# Reshaping a nanobody against a heterokaryon incompatibility protein

Our target was a heterokaryon incompatibility protein from Aspergillus subgenus Circumdati.

Target sequence: MDLPRYRYEPLSEPSDIRVIELGTNKERIEAYISHVSISNSSFQALSYTWGNQEQANEAIILDEHGSSIGSIPLTKNLSDALGNLRDARELKSKVLWIDQICINQLDEKEKSHQAAMMKDIYSCAKQVITYLGPVVVPKEKR

Starting nanobody: QVQLQESGGGLVQPGGSLRLSCAASGTIKRIFFMGWYRQAPGKERELVASIWLLGSTNYAESVEGRFTISRDNVKNTLYLQMNSLKPEDTAMYYCRDFEGKSWGQGTQVTVSS

Modelled complex:
């Protein structure tokens, strides 16, 4: 049975954002989505470099009981970043804001509002995590 | 509809320890991601520690290494273990459900020599 795309619930207040909490399952990217005020300083904002925008994987969204309730497609670069962050033992908190996941990309009004908030989101985050991308393996010349 | 009751505050000397409790009743799914806030006189409330559904924890820089947040899902209770207390930790301490709009009454922590 194919898992449907995650259906976002609307944000309730103008200052609300979504954050994710990464799960620990090493076989796939799992996350729980929560709505919080931007003033909640316990999230980290992910900053990552542009890379190949090709869809390569998906995040499985869990409900509060651990059941899979939908999927969100991920670009290769973001999938790699989330895998590394999930597995980073030194990172005690896996609560993240990530524009690709935390903004409903199919809602143009929300996208515009959240885009206008992005400076504030990065400023309110506990820290900004910068992911520089994976090691690029040179293609063999023939 | 989560109701919150804080306890465990008191008067303690510098270097001492306290353990705060937050008993939650009502809809159980909201206890899963919660936090402790504090408010000193004349200051804004600040988030001190949070614990999230899948186990992530966060701490304010001023308490990291000294305070530990935990929960007991059987008792529906959130805890804050506070060690190596300093006069700067003097405040009213509140627990809060992150999706909720209400606060508890709070529990006073006073650290004085």
């Amino acid at each position: 049975m194919d898992l449907p795309r995650y259906r976002y619930e609307p944000l309730s207040e103008p200052s609300d954002i979504r954050v994710i909490e990464l799960g620990t399952n090493k076989e796939r990217i799992e996350a729980y989505i929560s709505h919080v005020s931007i003033s909640n300083s316990s999230f980290q904002a992910l900053s990552y470099t542009w890379g190949n925008q090709e869809q390569a994987n998906e995040a499985i969204i869990l409900d509060e009981h651990g059941s899979s309730i939908g999927s969100i497609p991920l670009t290769k670069n973001l999938s790699d970043a989330l895998g590394n962050l999930r597995d980073a033992r030194e990172l005690k908190s896996k609560v993240l804001w990530i524009d690709q996941i935390c903004i409903n990309q199919l809602d143009e009004k929300e996208k515009s509002h959240q885009a206008a908030m992005m400076k504030d989101i990065y400023s309110c985050a506990k820290q900004v995590i910068t992911y520089l991308g994976p090691v690029v393996v040179p293609k063999e010349k023939r | 509809q989560v109701q919150l009751q804080e306890s465990g505050g008191g008067l303690v000397q510098p270097g001492g320890s306290l353990r705060l409790s937050c008993a939650a009743s009502g809809t159980i799914k909201r206890i899963f991601f919660m936090g402790w806030y504090r408010q000193a006189p004349g200051k804004e409330r600040e988030l001190v520690a949070s614990i999230w559904l899948l186990g992530s924890t966060n701490y304010a820089e001023s308490v990291e290494g000294r305070f530990t947040i935990s929960r007991d899902n059987v008792k529906n209770t959130l805890y804050l273990q506070m060690n190596s207390l300093k006069p700067e930790d003097t405040a009213m301490y509140y627990c809060r459900d992150f999706e909720g709009k209400s606060w508890g009454q709070g529990t006073q922590v006073t650290v004085s020599s």

Every structure and binding effect here was predicted by computation, and none was measured.

## 1. S56P and Y59K

Predicted binding by the S56P, Y59K variant fell far behind that of the starting design, our first baseline. In the binder's CDR2 loop, S56 had hydrogen-bonded to target E21 through both backbone and side chain, and to the backbone of target K94. Proline can donate neither kind of bond. Y59K added positive charge where the binder's backbone had bonded to target K126. Either might explain why no reliable complex emerged.

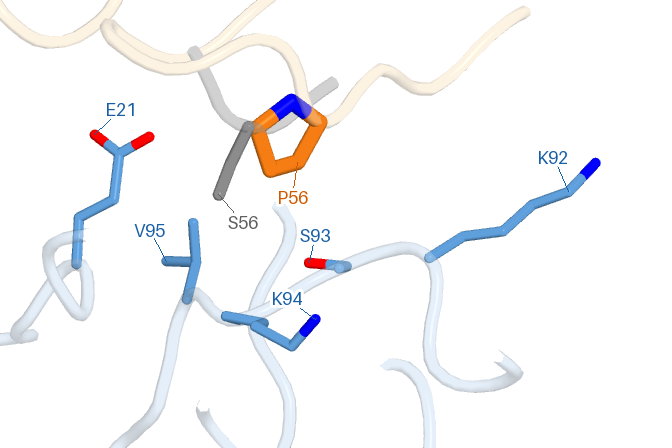
Binder S56P beside target E21 and K92 through V95, with the old side chain gray, the new one orange and target residues blue. In every panel, a dashed line is a polar contact in that particular model; only those that persist from model to model count as bonds in the text.

## 2. F32R and L53H

F32R with L53H versus the baseline: about equivalent in the prediction. The binder's R32 leaned on target E64, which the phenylalanine had only grazed. Its H53 kept the backbone bond to target E21 and added a hydrogen bond to target Y32, while its S56 lost the bond to target K94. Perhaps gains and losses cancelled. Neither replacement was kept.

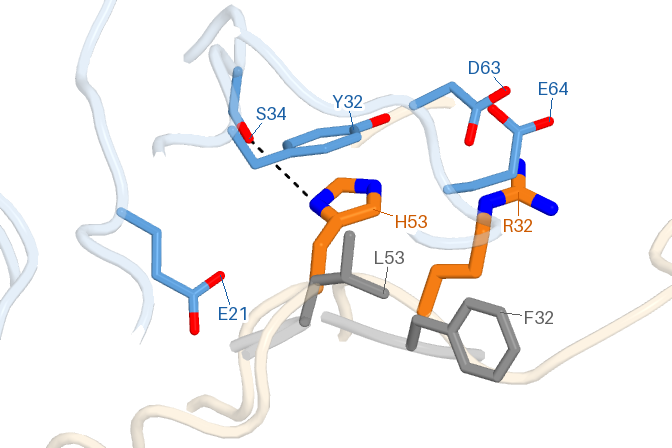
Binder L53H and F32R near target E21, Y32 and E64.

## 3. L53M and G55K

The computed guess was that L53M with G55K weakened binding. Both binder positions had made backbone bonds to target E21, and the variant could not be placed with confidence. Glycine allows turns that other residues resist, so I suspect lysine strained the loop, though methionine may also have contributed.

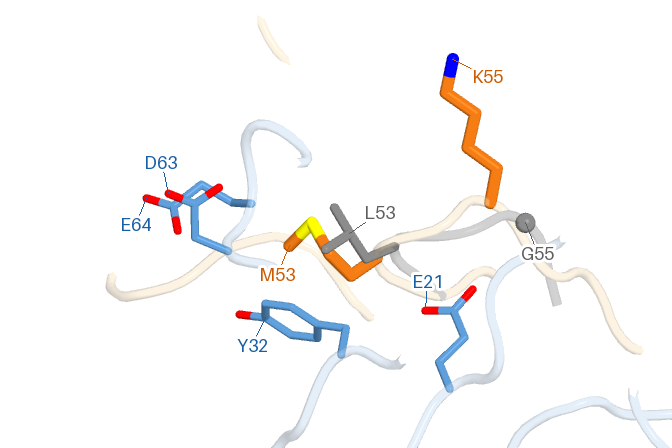
Binder L53M and G55K with target E21, Y32, D63 and E64.

## 4. F33I and L54V

When the binder underwent F33I and L54V, its complex was predicted to form more readily, and this became the baseline. Both smaller side chains kept their target partners: S34 for position 33, E21 and Y32 for position 54. Binder F32 now settled against target Y32, S34 and E64, although binder N58 lost a bond to target S93. Trimming either residue may have made room.

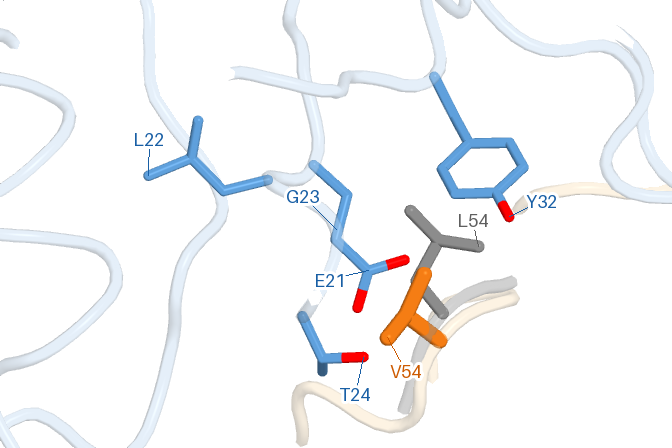
Binder L54V beside target E21 through T24 and Y32.

## 5. R30P, W52Y and V54L

Modelled binding by the R30P, W52Y, V54L variant trailed that of the baseline. Binder positions 30 and 54 kept their partners. The binder's W52 had covered target V19, E21 and V95; tyrosine gave up V19 and bonded to the backbone of target S42. Binder I33 also left target S34. The new bond may not have repaid the lost packing.

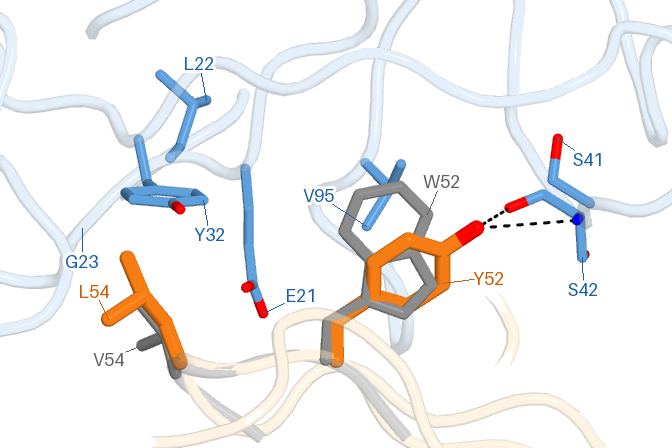
Binder W52Y and V54L among target E21, Y32, S42 and V95.

## 6. W52F and F98L

W52F with F98L versus the baseline: stronger, as modelled, so both were carried forward. Binder F52 retained target V19, E21 and V95 and also reached S42. A compact, nonpolar ring plausibly suited those two strand valines. In CDR3, binder L98 only brushed target H35 and N40, where phenylalanine had rested on N40, and binder E99 lost a bond to target S34. We cannot separate the two replacements' effects.

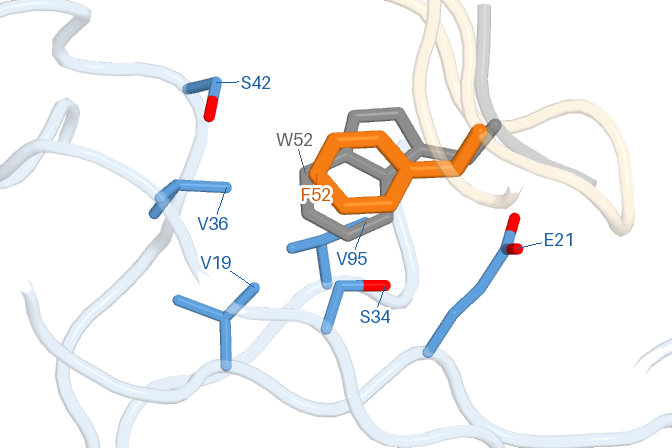
Binder W52F with target V19, E21, S42 and V95.

## 7. V54D and K101R

The forecast for V54D with K101R was that binding weakened sharply, with no trustworthy arrangement. Binder V54 had lain against target E21 and Y32, so aspartate would set one acid beside another. That seems the likelier problem, since arginine preserved the charge behind binder K101's salt bridge to target D16.

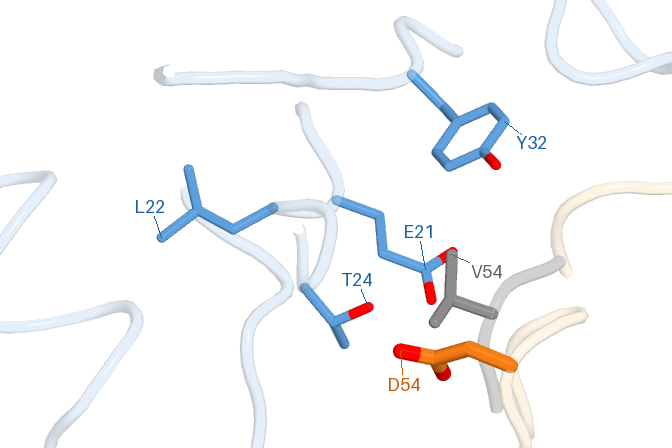
Binder V54D near target E21, L22, T24 and Y32.

## 8. I28T and V54L

With I28T and V54L, the complex was expected to form about as readily, and the baseline stayed. Binder I28 had scarcely reached target H65, and threonine found no lasting partner. Leucine kept valine's contacts with target E21 and Y32, though neighboring contacts slipped, including binder G55's backbone bond to target E21.

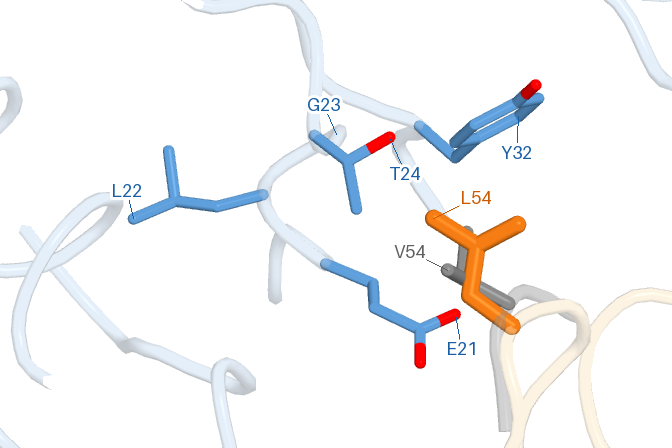
Binder V54L alongside target E21, G23 and Y32.

## 9. F52V and E99H

Computed binding by the F52V, E99H variant lagged far behind the baseline's, and its placement was uncertain. Valine was probably too short to span target V19, E21, S42 and V95 as the ring had. But binder E99 had also touched target S34 and bonded to the backbone of target H35, so we have two suspects.

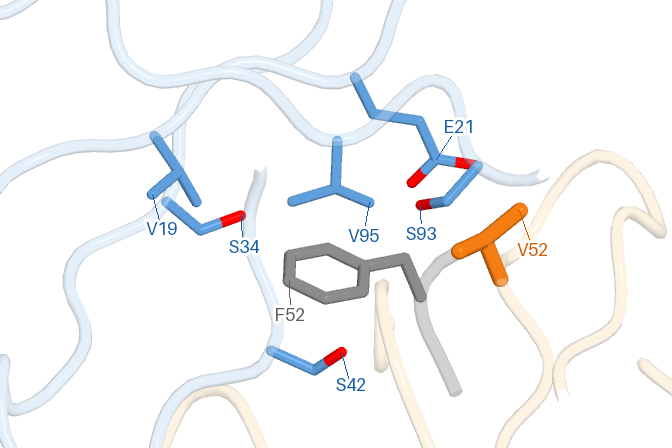
Binder F52V amid target V19, E21, S42 and V95.

## 10. F52L and T57R

F52L with T57R versus the baseline: much weaker by prediction, without a dependable complex. Leucine is hydrophobic but lacks a flat face, so shape may have mattered against target V19 and V95. Binder T57 had only skimmed target S93, yet arginine there might have been repelled by target K92 and K94.

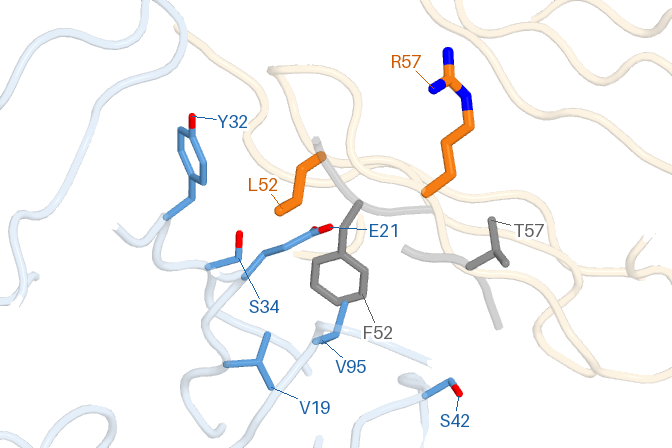
Binder F52L and T57R with target V19, E21, S42 and V95.

## 11. R30H and L98Q

The calculation suggested that R30H with L98Q weakened binding. In CDR1, binder R30 had rested on target E64, which histidine hardly reached. A long, positive side chain probably suited that acid better. Binder position 98 remained peripheral, with glutamine just brushing target N40.

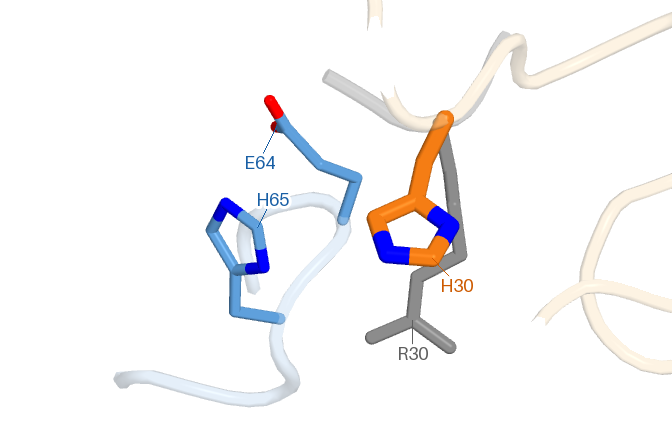
Binder R30H beside target E64 and H65.

## 12. L53F and V54F

Once the binder carried L53F and V54F, its complex was predicted to form far less readily. Yet both residues kept their packing and their backbone bonds to target E21, and binder F54 even added target L22 and G23. The contacts did not explain this result.

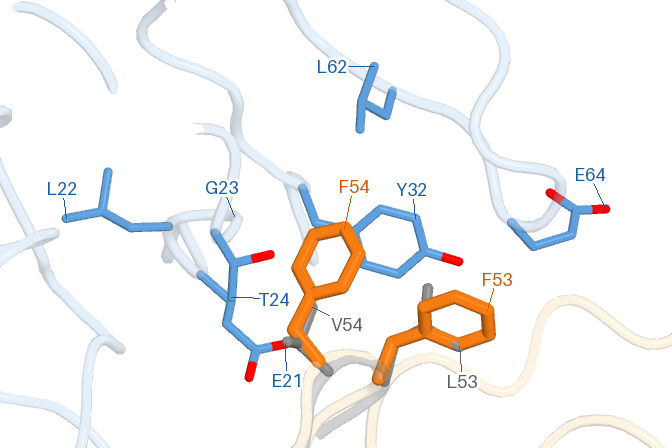
Binder V54F and L53F near target E21, L22, G23, Y32 and E64.

## 13. F32Y and L53D

Expected binding by the F32Y, L53D variant fell far short of the baseline's, with no convincing fit. Binder F32 had nestled among target Y32, S34, D63 and E64, while binder L53 touched target Y32 and E64. Aspartate would replace a greasy contact with negative charge near target E21 and E64, a likely penalty. The added tyrosine hydroxyl may have cost something too.

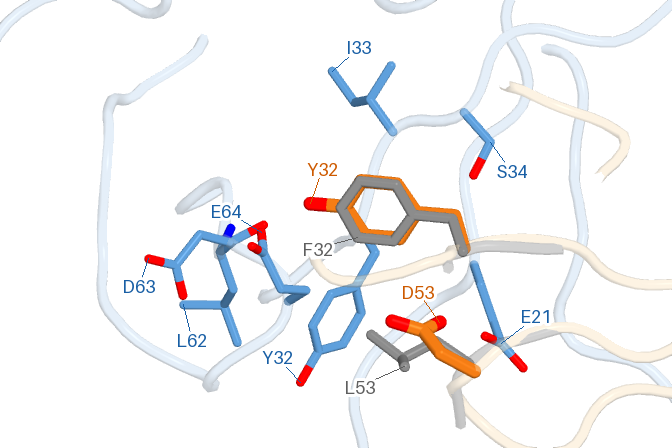
Binder F32Y and L53D, laid onto the baseline's pose, with target E21, Y32, S34, D63 and E64.

## 14. S56D and N58S

S56D with N58S versus the baseline: far weaker in the model. Notice that the binder's serine had donated a hydrogen bond to target E21, whereas D56 brought a like charge close to it, probably causing repulsion despite keeping the bond to target K94. Binder N58 had bonded to target K126 and rested on target S42; the shorter serine hardly reached either.

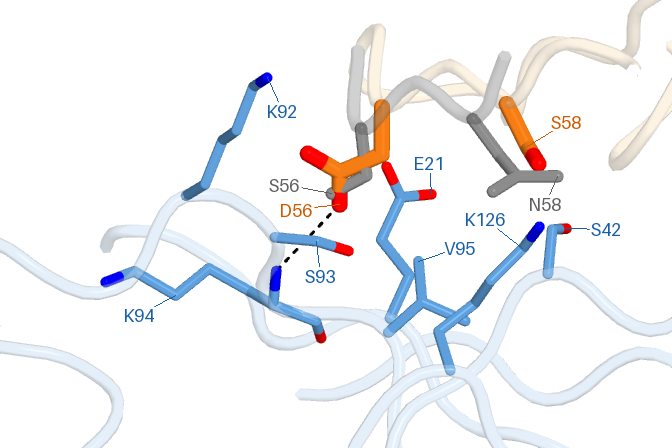
Binder S56D and N58S among target E21, S42, K94, V95 and K126.

## 15. I33E, V54L and Y59M

The model's guess was that I33E, V54L and Y59M together strengthened binding, and all three entered the baseline. Binder position 33 gave up target S34 and V36 for a glancing touch on S42, binder M59 had no steady partner, and binder L54 added target G23.

The nanobody also shifted. Its F32 moved from target D63 and E64 onto V19 and E21, its F52 left target V19, and its R30 gained target H65. This reseating may explain the gain, but no single replacement can claim it.

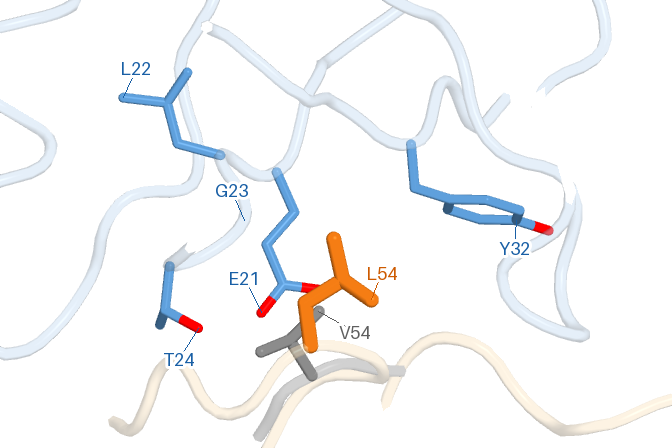
Binder V54L next to target E21, L22, G23, T24 and Y32.

## 16. E33Q and F52P

After E33Q and F52P, the complex was computed to form much less readily. Binder Q33 gained a bond to target S34, and binder P52 still touched target E21 and V95. However, the nanobody moved again: its F32 returned from target V19 and E21 to D63 and E64, and its R30 lost target H65. Exchanging the aromatic ring for proline may have undone the seating.

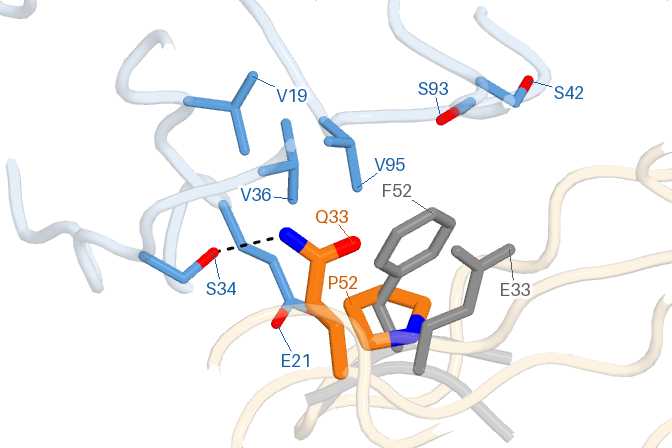
Binder F52P and E33Q with target V19, E21, S34, S42 and V95.

## 17. K29S, F32Y and L54T

Predicted binding by the K29S, F32Y, L54T variant trailed the baseline's by a wide margin, and no credible placement emerged. Binder K29 had merely grazed target E64. The other replacements put hydroxyls into packed sites, binder position 32 against target V19, E21, Y32 and S34, and position 54 against target E21, G23 and Y32. Burying them may have been costly.

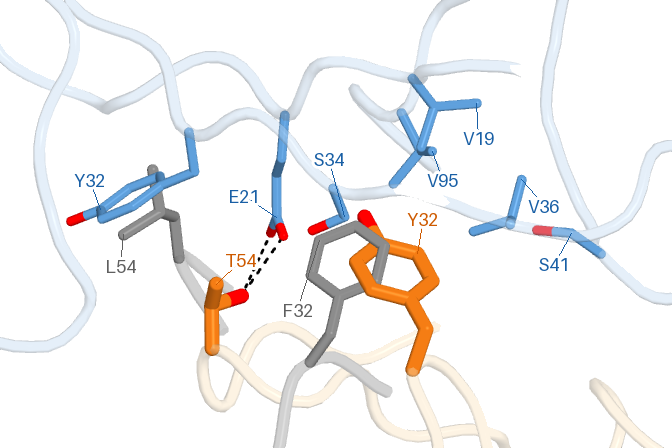
Binder F32Y and L54T near target V19, E21, Y32 and S34.

## What this target wanted

The best design came from trial 15 and was predicted to bind far better than the start, with a confidently modelled interface. It carried F33E, W52F, Y59M and F98L, with position 54 back at leucine.

Final sequence: QVQLQESGGGLVQPGGSLRLSCAASGTIKRIFEMGWYRQAPGKERELVASIFLLGSTNMAESVEGRFTISRDNVKNTLYLQMNSLKPEDTAMYYCRDLEGKSWGQGTQVTVSS

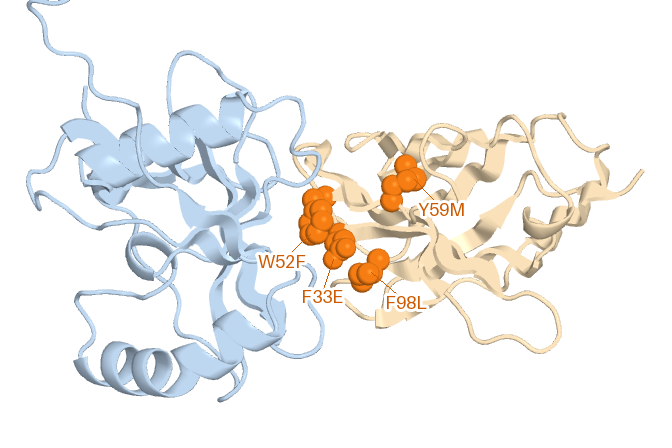
The whole final complex, with the target pale blue, the binder pale orange and side chains that differ from the start as orange spheres.

So what should you take away? The predictions favored a CDR2 loop that held target E21 through backbone bonds from binder positions 53 to 56. That meant leucine at 53, with histidine apparently tolerated, leucine or valine at 54 against target Y32, glycine at 55 and serine at 56. Binder T57 and N58 extended the final interface, bonding to target K92's backbone and to target K126, respectively.

They also favored phenylalanine at binder position 52, against target E21 and V95, and at 32, against target V19, E21, Y32 and S34, with arginine at 30 reaching target E64 and H65.

They disfavored variants with aspartate at binder positions 53, 54 or 56, proline at 56, lysine at 55, nonaromatic residues at 52, tyrosine at 32, or paired phenylalanines at 53 and 54. Because replacements always came in groups, each of these preferences remains an inference.